The target is isopentenyl-diphosphate Delta-isomerase: MIEEVVLLDVQNQPAGTMDKALVHTEHTPLHLAFSCYIRNERGDILLTRRALSKVAWPGVWTNSVCGHPLPGESLQAAVSRRSQYELGLPVENITSLIGEFQYYATDASGIVENEFCPIFAAFTRQPPAPRGSEVMDFQWVKPEDLLSSVRTTPWAFSPWMVLQLGQITQKNLSLLG

The starting design is a 75-residue minibinder: MKKYFSPNEEDLKNFKKYLKQMVEEFKKELDSDDKELIKKYARQIVANFYFIFGLDDKEELEEMVEEVAEEVLKQ

Computed backbone of the complex, before any changes:
């Protein structure tokens, strides 16, 4: 099955779809995504490291799960689907942390990421079982240690996580929901 | 584009150490001496540093990528 992403207009409303394999170019159109920070029973946050086989940002440490909703799929359904697919994690208590986060970046090769990316928190009772084609490593991290690391060595993490955690901090929000 | 930090000499030194360590890991995981593949991964890491600090000198970025790839492949 060809996975599609939802394209967005200037008002962030659905404006068509595109094959996910084709969306990232030097002229990537605005499309819908999400990011999610998954916590466990101890209140630690799951960090993941993108597999080296990933097209975008291979090998980079980042939030628990990111993804692209399918056409017609709710954001919460997409969070659940990708958490299960990438990490083998059933999640509950999916709550919005920031509803209107936009992210635009150009890598050194000129490839563009251009997303409207609501940010969620979620909870799991299970240990991760990562899918090796998506996630090559993971670590449970105390929220205060995560925020400290991003502040002191931001280059070690995905740029969207650095920006997202910056906004979460600025707004005095809690990753624990 | 918003940036979190203004870089200093210590940031650059720490980043170059980090960059070398990550490129060595990529080479090992890929089991490859393909210089252009190694540079592809190095470029992503340098691009993250450039993005975070709001830097845009493409020539300096490429010089850093070339330097680390040559250093790691000579080991």
């Amino acid at each position: 099955m060809i996975e599609e992403v939802v394209l967005l207009d200037v008002q962030n409303q659905p404006a068509g779809t595109m094959d996910k394999a084709l969306v990232h170019t030097e002229h990537t159109p605005l499309h819908l995504a999400f990011s999610c920070y998954i916590r466990n029973e101890r209140g630690d946050i799951l960090l993941t490291r993108r597999a080296l086989s990933k097209v975008a940002w291979p090998g980079v440490w980042t939030n628990s799960v990111c993804g692209h909703p399918l056409p017609g799929e709710s954001l919460q359904a997409a969070v659940s689907r990708r958490s299960q697919y990438e990490l083998g994690l059933p999640v509950e208590n999916i709550t919005s942390l920031i509803g209107e986060f936009q992210y635009y970046a150009t890598d050194a090769s000129g490839i563009v990421e251009n997303e409207f990316c609501p940010i969620f928190a979620a909870f799991t009772r299970q240990p991760p079982a990562p899918r090796g084609s998506e996630v090559m490593d993971f670590q449970w991290v105390k929220p205060e240690d995560l925020l400290s690391s991003v502040r002191t060595t931001p280059w070690a993490f995905s740029p969207w996580m650095v920006l997202q955690l910056g906004q979460i901090t600025q707004k005095n929000l809690s990753l624990l929901g | 584009m918003k940036k979190y930090f203004s870089p200093n000499e210590e940031d650059l030194k720490n980043f170059k150490k980090y960059l070398k360590q990550m490129v060595e890991e990529f080479k090992k995981e890929l089991d490859s001496d393909d210089k252009e593949l190694i540079k592809k991964y190095a470029r992503q890491i340098v691009a993250n540093f450039y993005f975070i600090f709001g830097l845009d000198d493409k020539e300096e970025l490429e010089e850093m990528v070339e330097e680390v790839a040559e250093e790691v492949l000579k080991q």

The site combines a largely hydrophobic helical patch on the target (P154, W155, A156, P159, V162, L163) with loops bearing L52, W57, P58 and A108. The binder meets it mainly through helices 1 and 2, gathering aromatic side chains around target W155, while binder E25 forms a salt bridge with target R49.

All structures and outcomes here are computed, not measured. Each trial mutates the parent sequence, the best binder so far. Residues belong to the binder unless identified as the target's.

## Trial 1: D11S+Y41R+I52A

D11 in helix 1 touches target W155. In helix 2, Y41 rests on target L52 and P58, and I52 on target P154, P159 and V162. The mutations are predicted to be severely damaging, and the parent sequence stays. No reliable binding mode emerges. Lost hydrophobic contact at 41 and 52 is a plausible cause, though no mutation is isolated.

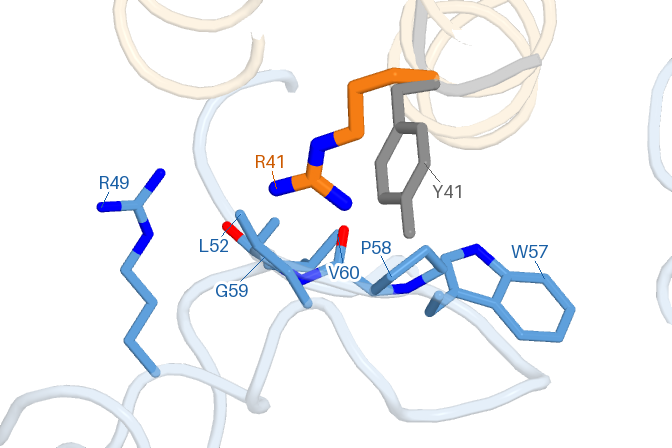
Y41R laid onto the parent's pose near target L52, W57 and P58, with the old side chain gray, the new one orange and target residues blue. Here and below, any dashes link polar atoms that lie close in one sampled model; the discussion ignores those that don't recur across predictions.

## Trial 2: Q44S+F53M

Both positions lie in helix 2, Q44 against target W57 and F53 against target W155. The pair is predicted to be tolerated, with essentially no change, and is not adopted. S44 only grazes target W57, P58 and A108, while M53 maintains the W155 contact, suggesting that methionine can stand in for the ring.

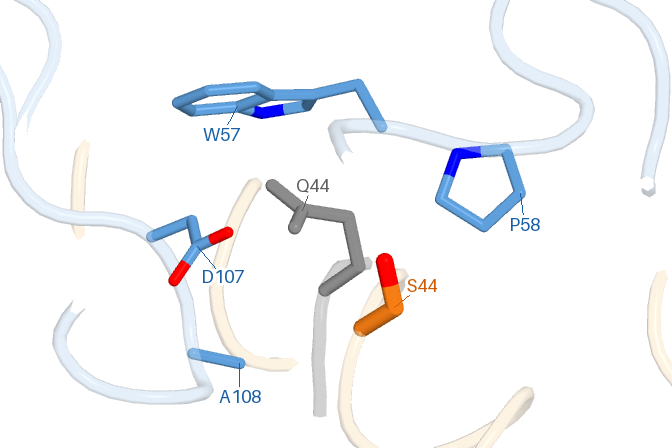
Q44S beside target W57, P58, D107 and A108.

## Trial 3: F5L+D11R+E29K

F5, in the N-terminal loop, contacts target P154, while D11 and E29 in helix 1 meet target W155 and L52, respectively. Computed binding goes down sharply, and the mutations are dropped. The binder cannot be placed with confidence, so contacts cannot distinguish the lost ring from the charge reversals as the cause.

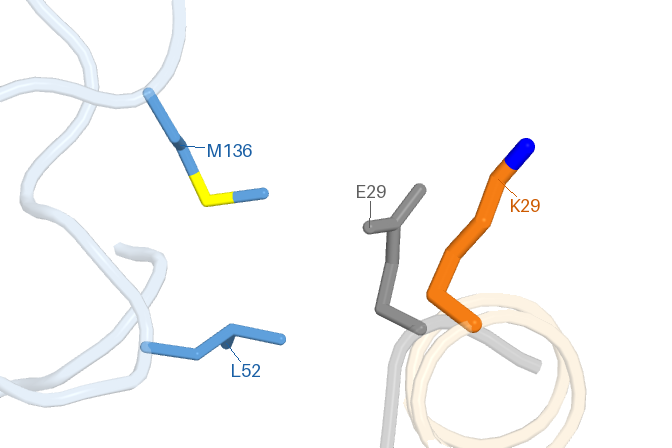
E29K overlaid on the parent's pose, with target L52 and M136.

## Trial 4: Y4H+L30H+F53R

Loop residue Y4 leans on target L163 and F53 on target W155; L30 in helix 1 has no consistent target partner. A large predicted loss leaves the parent sequence in place. The pose is uncertain, but putting a charge among the hydrophobic groups around target W155 may contribute.

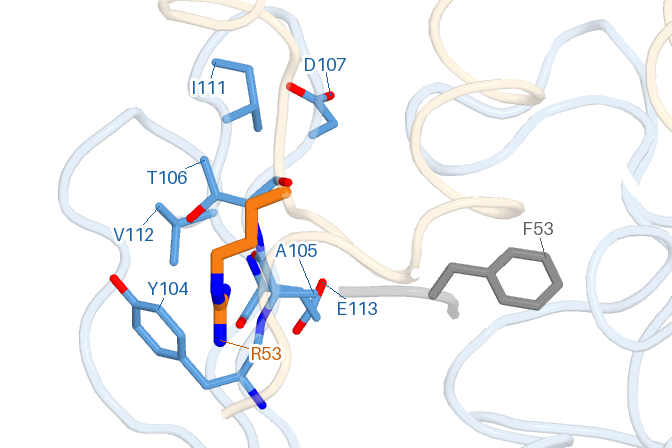
F53R laid onto the parent's pose, with target Y104 to D107 and I111 to E113.

## Trial 5: K2R+D11N+Y41M

K2, in the opening loop, makes no lasting target contact. D11 touches target W155, and Y41 covers target L52 and P58. This set is predicted to destabilize the complex greatly and is discarded. No dependable pose remains. Flexible methionine may replace a flat ring poorly, although the other mutations could also matter.

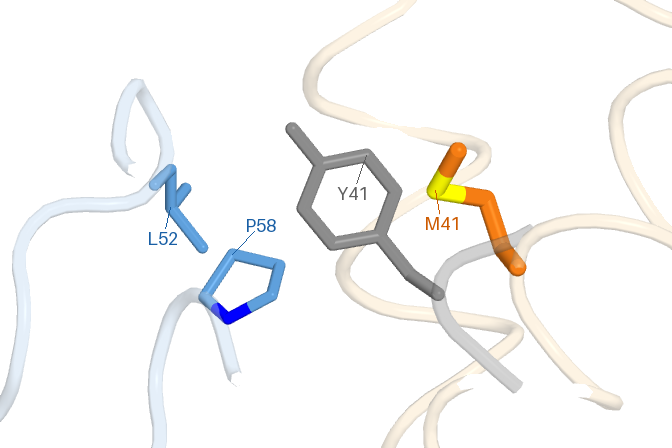
Y41M next to target L52 and P58.

## Trial 6: D11T+L30W+Q44Y

D11 sits against target W155 and Q44 against target W57, while L30 lacks a regular contact. The predicted loss is large, so nothing carries forward. The added aromatic bulk might cause crowding, but without a trustworthy pose this is conjecture.

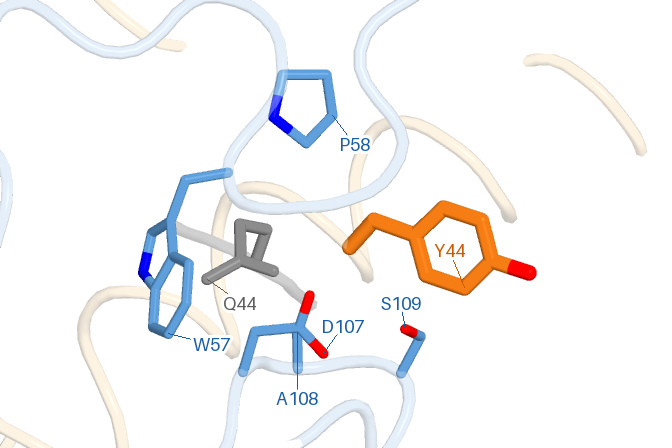
Q44Y among target W57, P58, D107, A108 and S109.

## Trial 7: N48M+F53M

N48, in helix 2, hydrogen-bonds to target W57 and touches target P159; F53 contacts target W155. Computed binding goes down, and the parent sequence is retained. The variant has no well-defined pose. Since F53M is tolerated in trial 2, suspicion falls on N48M, which removes a hydrogen-bonding amide.

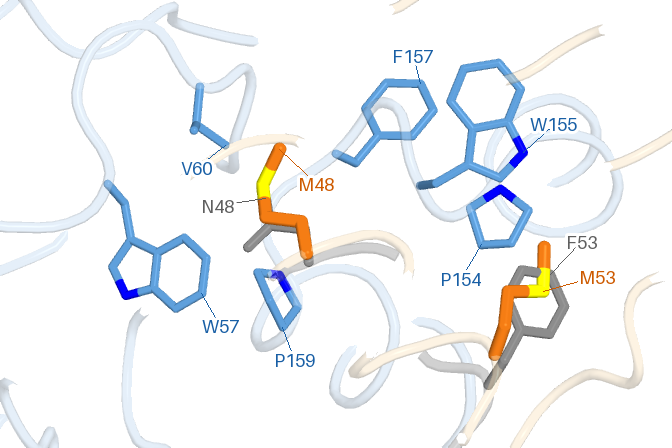
N48M+F53M with target W57, P154, W155 and P159.

## Trial 8: N14E+E29V

Along helix 1, N14 lies against target W155 and E29 against target L52. The pair is predicted to be advantageous and enters the parent sequence. E14 only brushes target W155, and V29 skims target L52 and M136. I52 trades target P159 for W155, which D11 stops contacting. Valine may suit a hydrophobic neighborhood better than glutamate, but these light contacts do not clearly explain the gain.

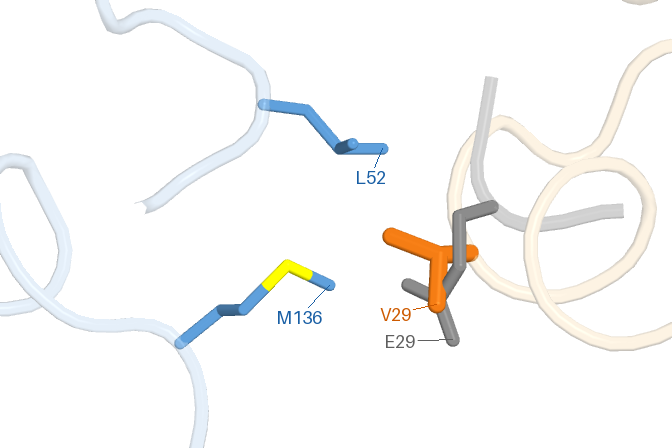
E29V near target L52 and M136.

## Trial 9: A47H

A47, in helix 2, rests its methyl group on target A108. Computed binding goes up, and H47 is kept. The histidine hydrogen-bonds to the backbone of target T106 and lies against target D107 and A108, although Y4 loses target L163. This single mutation earns the credit, probably because its polar ring reaches loop atoms that alanine cannot.

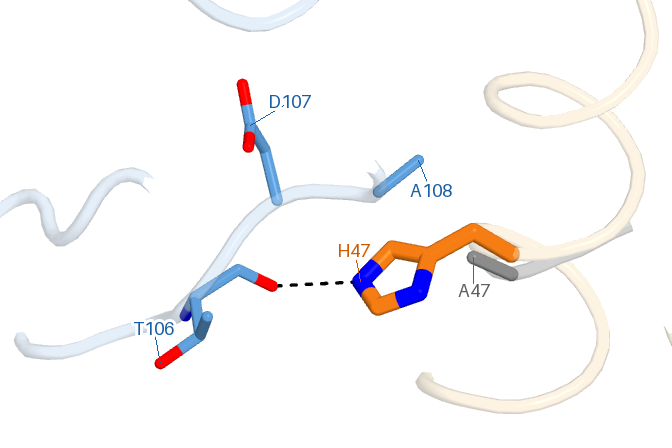
A47H alongside target T106, D107 and A108.

## Trial 10: F26Y+L30M+I45L

In the current parent, F26 and L30 of helix 1 both contact target L52, and I45 of helix 2 just reaches target V60. The result is a predicted gain, and all three mutations carry forward. Y26 stays on target L52, but M30 and L45 make no persistent target contact. M22 loses its packing with target R49, and Y41 a hydrogen bond to the target L52 backbone. These contacts leave the improvement unexplained.

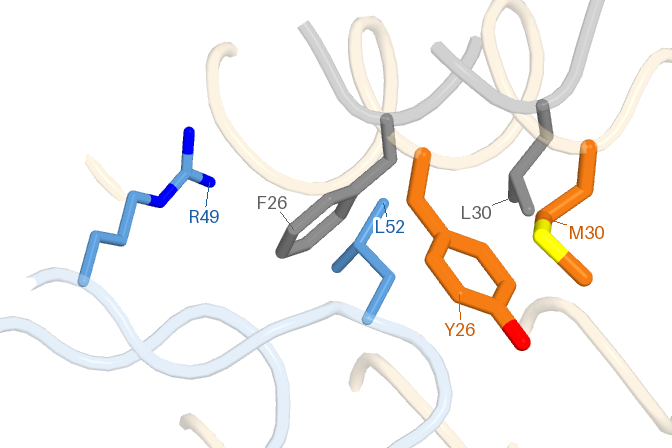
F26Y+L30M with target R49 and L52.

## Trial 11: M22L+Y41E+Q44L

M22 in helix 1 lightly touches target R49 and G59. Y41 sits on target L52 and P58, and Q44 skirts the target loops around W57 and A108. The combination is predicted to be highly damaging and is set aside. No convincing pose is found. Replacing a ring with a carboxylate against leucine and proline is a likely contributor.

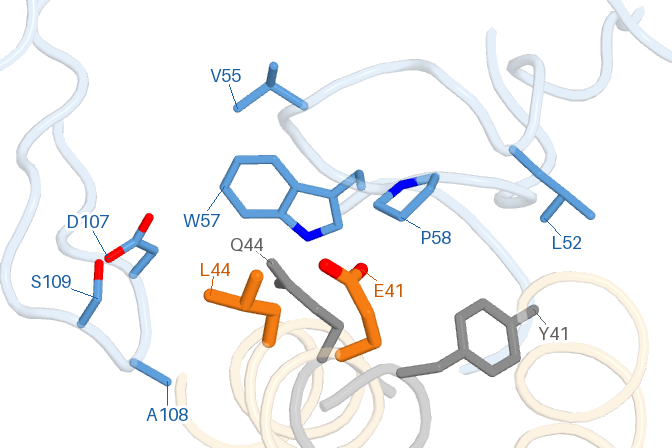
Y41E+Q44L amid target L52, W57, P58 and A108.

## Trial 12: D11E

In this parent, D11 again contacts target W155. The mutation is predicted to destabilize the complex and is not kept. E11 has no sustained contact with the target. Because the charge is unchanged, the longer side chain probably fits less well beside the tryptophan.

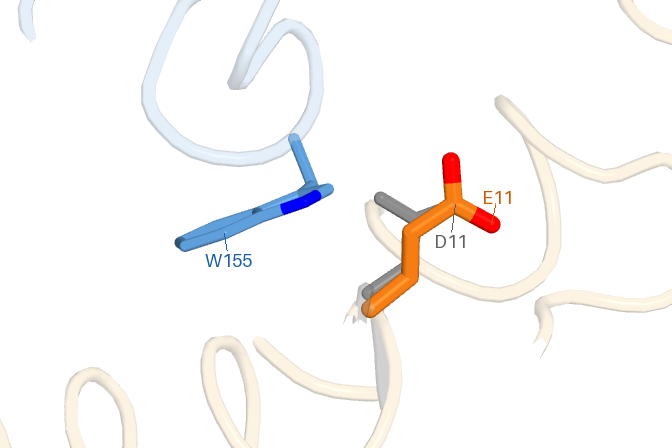
D11E beside target W155.

## Trial 13: D11N+Y18W+Y41F

D11 meets target W155, Y18 in helix 1 spans target W155 and A156, and Y41 covers target L52 and P58. Together the mutations are predicted to stabilize the complex, giving a new parent sequence. Each replacement keeps its predecessor's partners. F5 gains target V162, N48 shifts its packing from target P159 to W57, and I52 loses target P159 and V162.

Tryptophan may offer a broader packing surface, and the hydroxyl at 41 seems dispensable, but the credit cannot be divided. D11N also appears in trial 5, which makes Y41M the stronger suspect there.

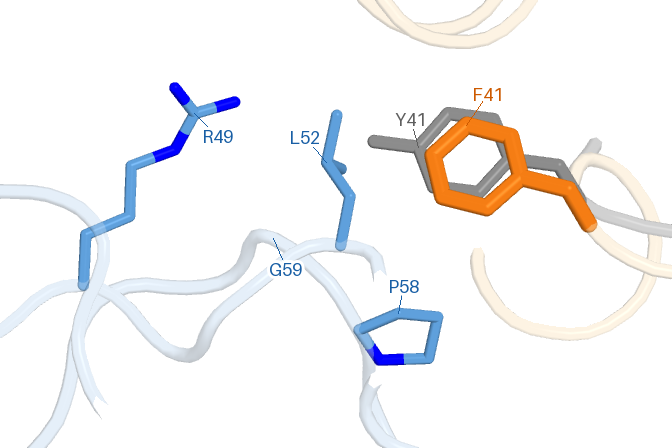
Y41F with target R49, L52, P58 and G59.

## Trial 14: E14D+F41M+F51Y

E14 contacts target W155, F41 target L52 and P58, and F51, in helix 2, target A105 and P159. Computed binding goes down steeply, so the parent sequence stands. D14 keeps its partner, but M41 barely reaches its own. Y51 adds a hydrogen bond to the target Y104 backbone, N48 and I52 regain target P159, and I52 also recovers target V162. The weakened packing at 41 may outweigh these additions, or the new hydroxyl at 51 may be costly to bury.

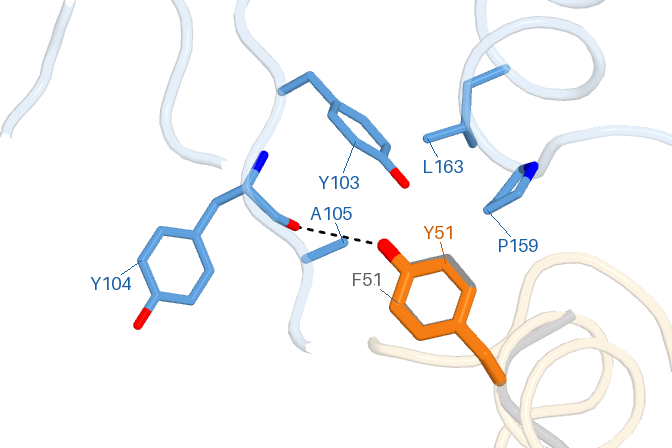
F51Y among target Y103, Y104, A105, P159 and L163.

## Trial 15: F15Y+N48D

F15, in helix 1, flanks target W155. N48 touches and hydrogen-bonds to target W57, and also bonds to the backbone of target W155 and F157. The pair brings a large predicted loss and is rejected.

The binder shifts. Y15 stays by target W155, while D48 keeps the bond to target W57 and touches target P159 but loses the backbone bonds. F5, Q44 and F53 lose packing with target V162, A108 and W155, respectively. Unlike asparagine, a charged aspartate side chain cannot donate hydrogen bonds, which plausibly explains the disruption, though F15Y may contribute.

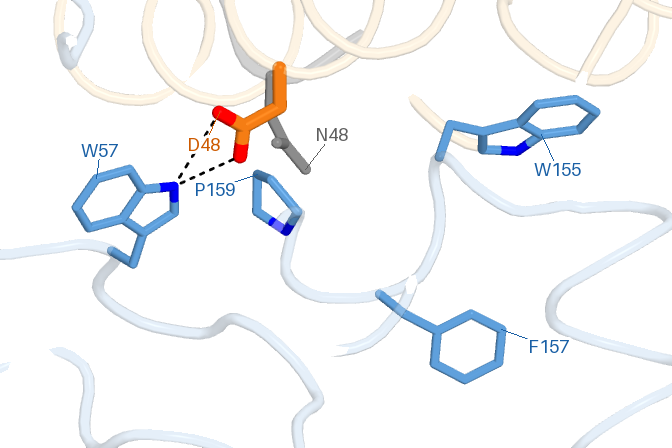
N48D with target W57, W155, F157 and P159.

## Trial 16: N48L+F51Y

N48 bonds to target W57 and the backbone of target W155 and F157, while F51 rests on target A105 and P159. The mutations are predicted to destabilize the complex severely, and neither is retained. No reliable pose results. Leucine approximates asparagine's size without its hydrogen bonding, consistent with a need for the amide. However, F51Y also features in the loss in trial 14 and may share the blame.

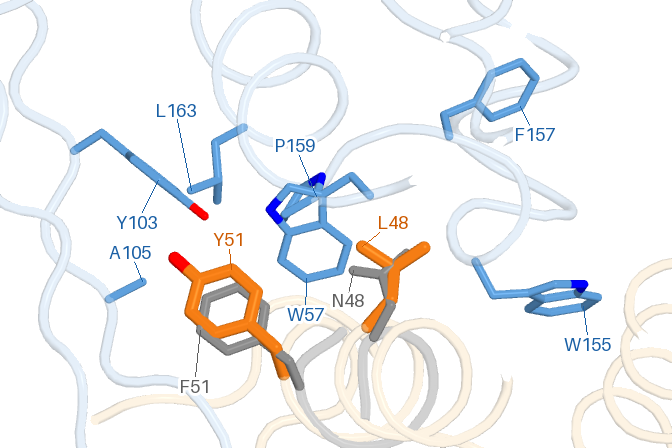
N48L+F51Y near target W57, A105, W155, F157 and P159.

## Trial 17: I52L+A69V

I52 now contacts only target P154, and A69 in helix 3 has no stable target contact. The pair is predicted to be advantageous and is adopted. Binder L52 spans target P154, P159 and V162; N48 regains target P159, while F51 loses target A105. Leucine's branching probably fits this hydrophobic patch better, although an indirect effect of V69 cannot be excluded.

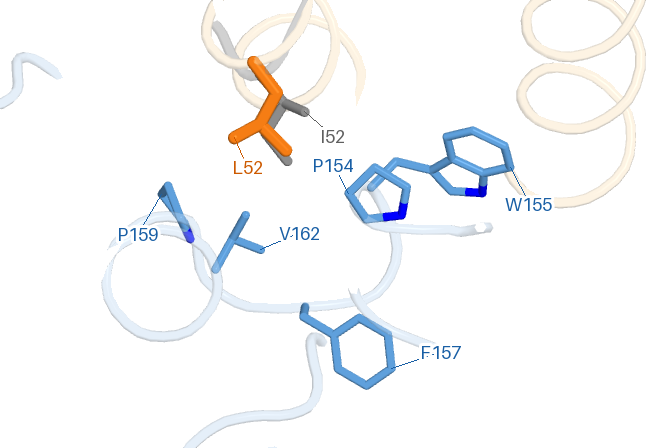
Binder I52L with target P154, W155, F157, P159 and V162.

## What the predictions favor

The best design overall comes from trial 17: MKKYFSPNEENLKEFKKWLKQMVEEYKKVMDSDDKELIKKFARQLVHNFYFLFGLDDKEELEEMVEEVVEEVLKQ

It carries D11N+N14E+Y18W+F26Y+E29V+L30M+Y41F+I45L+A47H+I52L+A69V. Its computed binding is far better than the starting design's, and its interface is modelled with confidence.

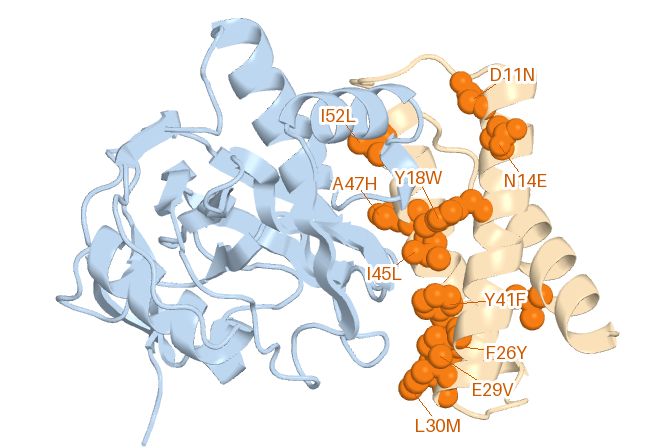
The final complex, with the target pale blue, the binder pale orange and side chains that differ from the start as orange spheres.

The predictions favor an aromatic cradle for target W155, built from F15, W18, F49 and F53, with polar N11 and E14 alongside. Methionine appears acceptable at 53. The neighboring hydrophobic patch, target P154, P159 and V162, is covered by binder F5, F51 and L52. Toward the other side of the site, they favor an aromatic ring at 41 against target L52 and P58, with Y26 and V29 also meeting that leucine and E25 pairing with target R49.

The favored polar residues reach the target's backbone: asparagine at 48 bonds to target F157, and histidine at 47 to target T106. Only A47H shows a predicted gain in isolation. Q44 bonds to the backbone of target V55 and A108, although serine is tolerated there in the starting background.

The predictions argue against lengthening position 11 to glutamate, removing the ring at 41 or replacing the amide at 48. More tentatively, they disfavor tyrosine at 51, alanine at 52 and arginine at 53. Apart from D11E, these warnings come from combined mutations, so each is an inference.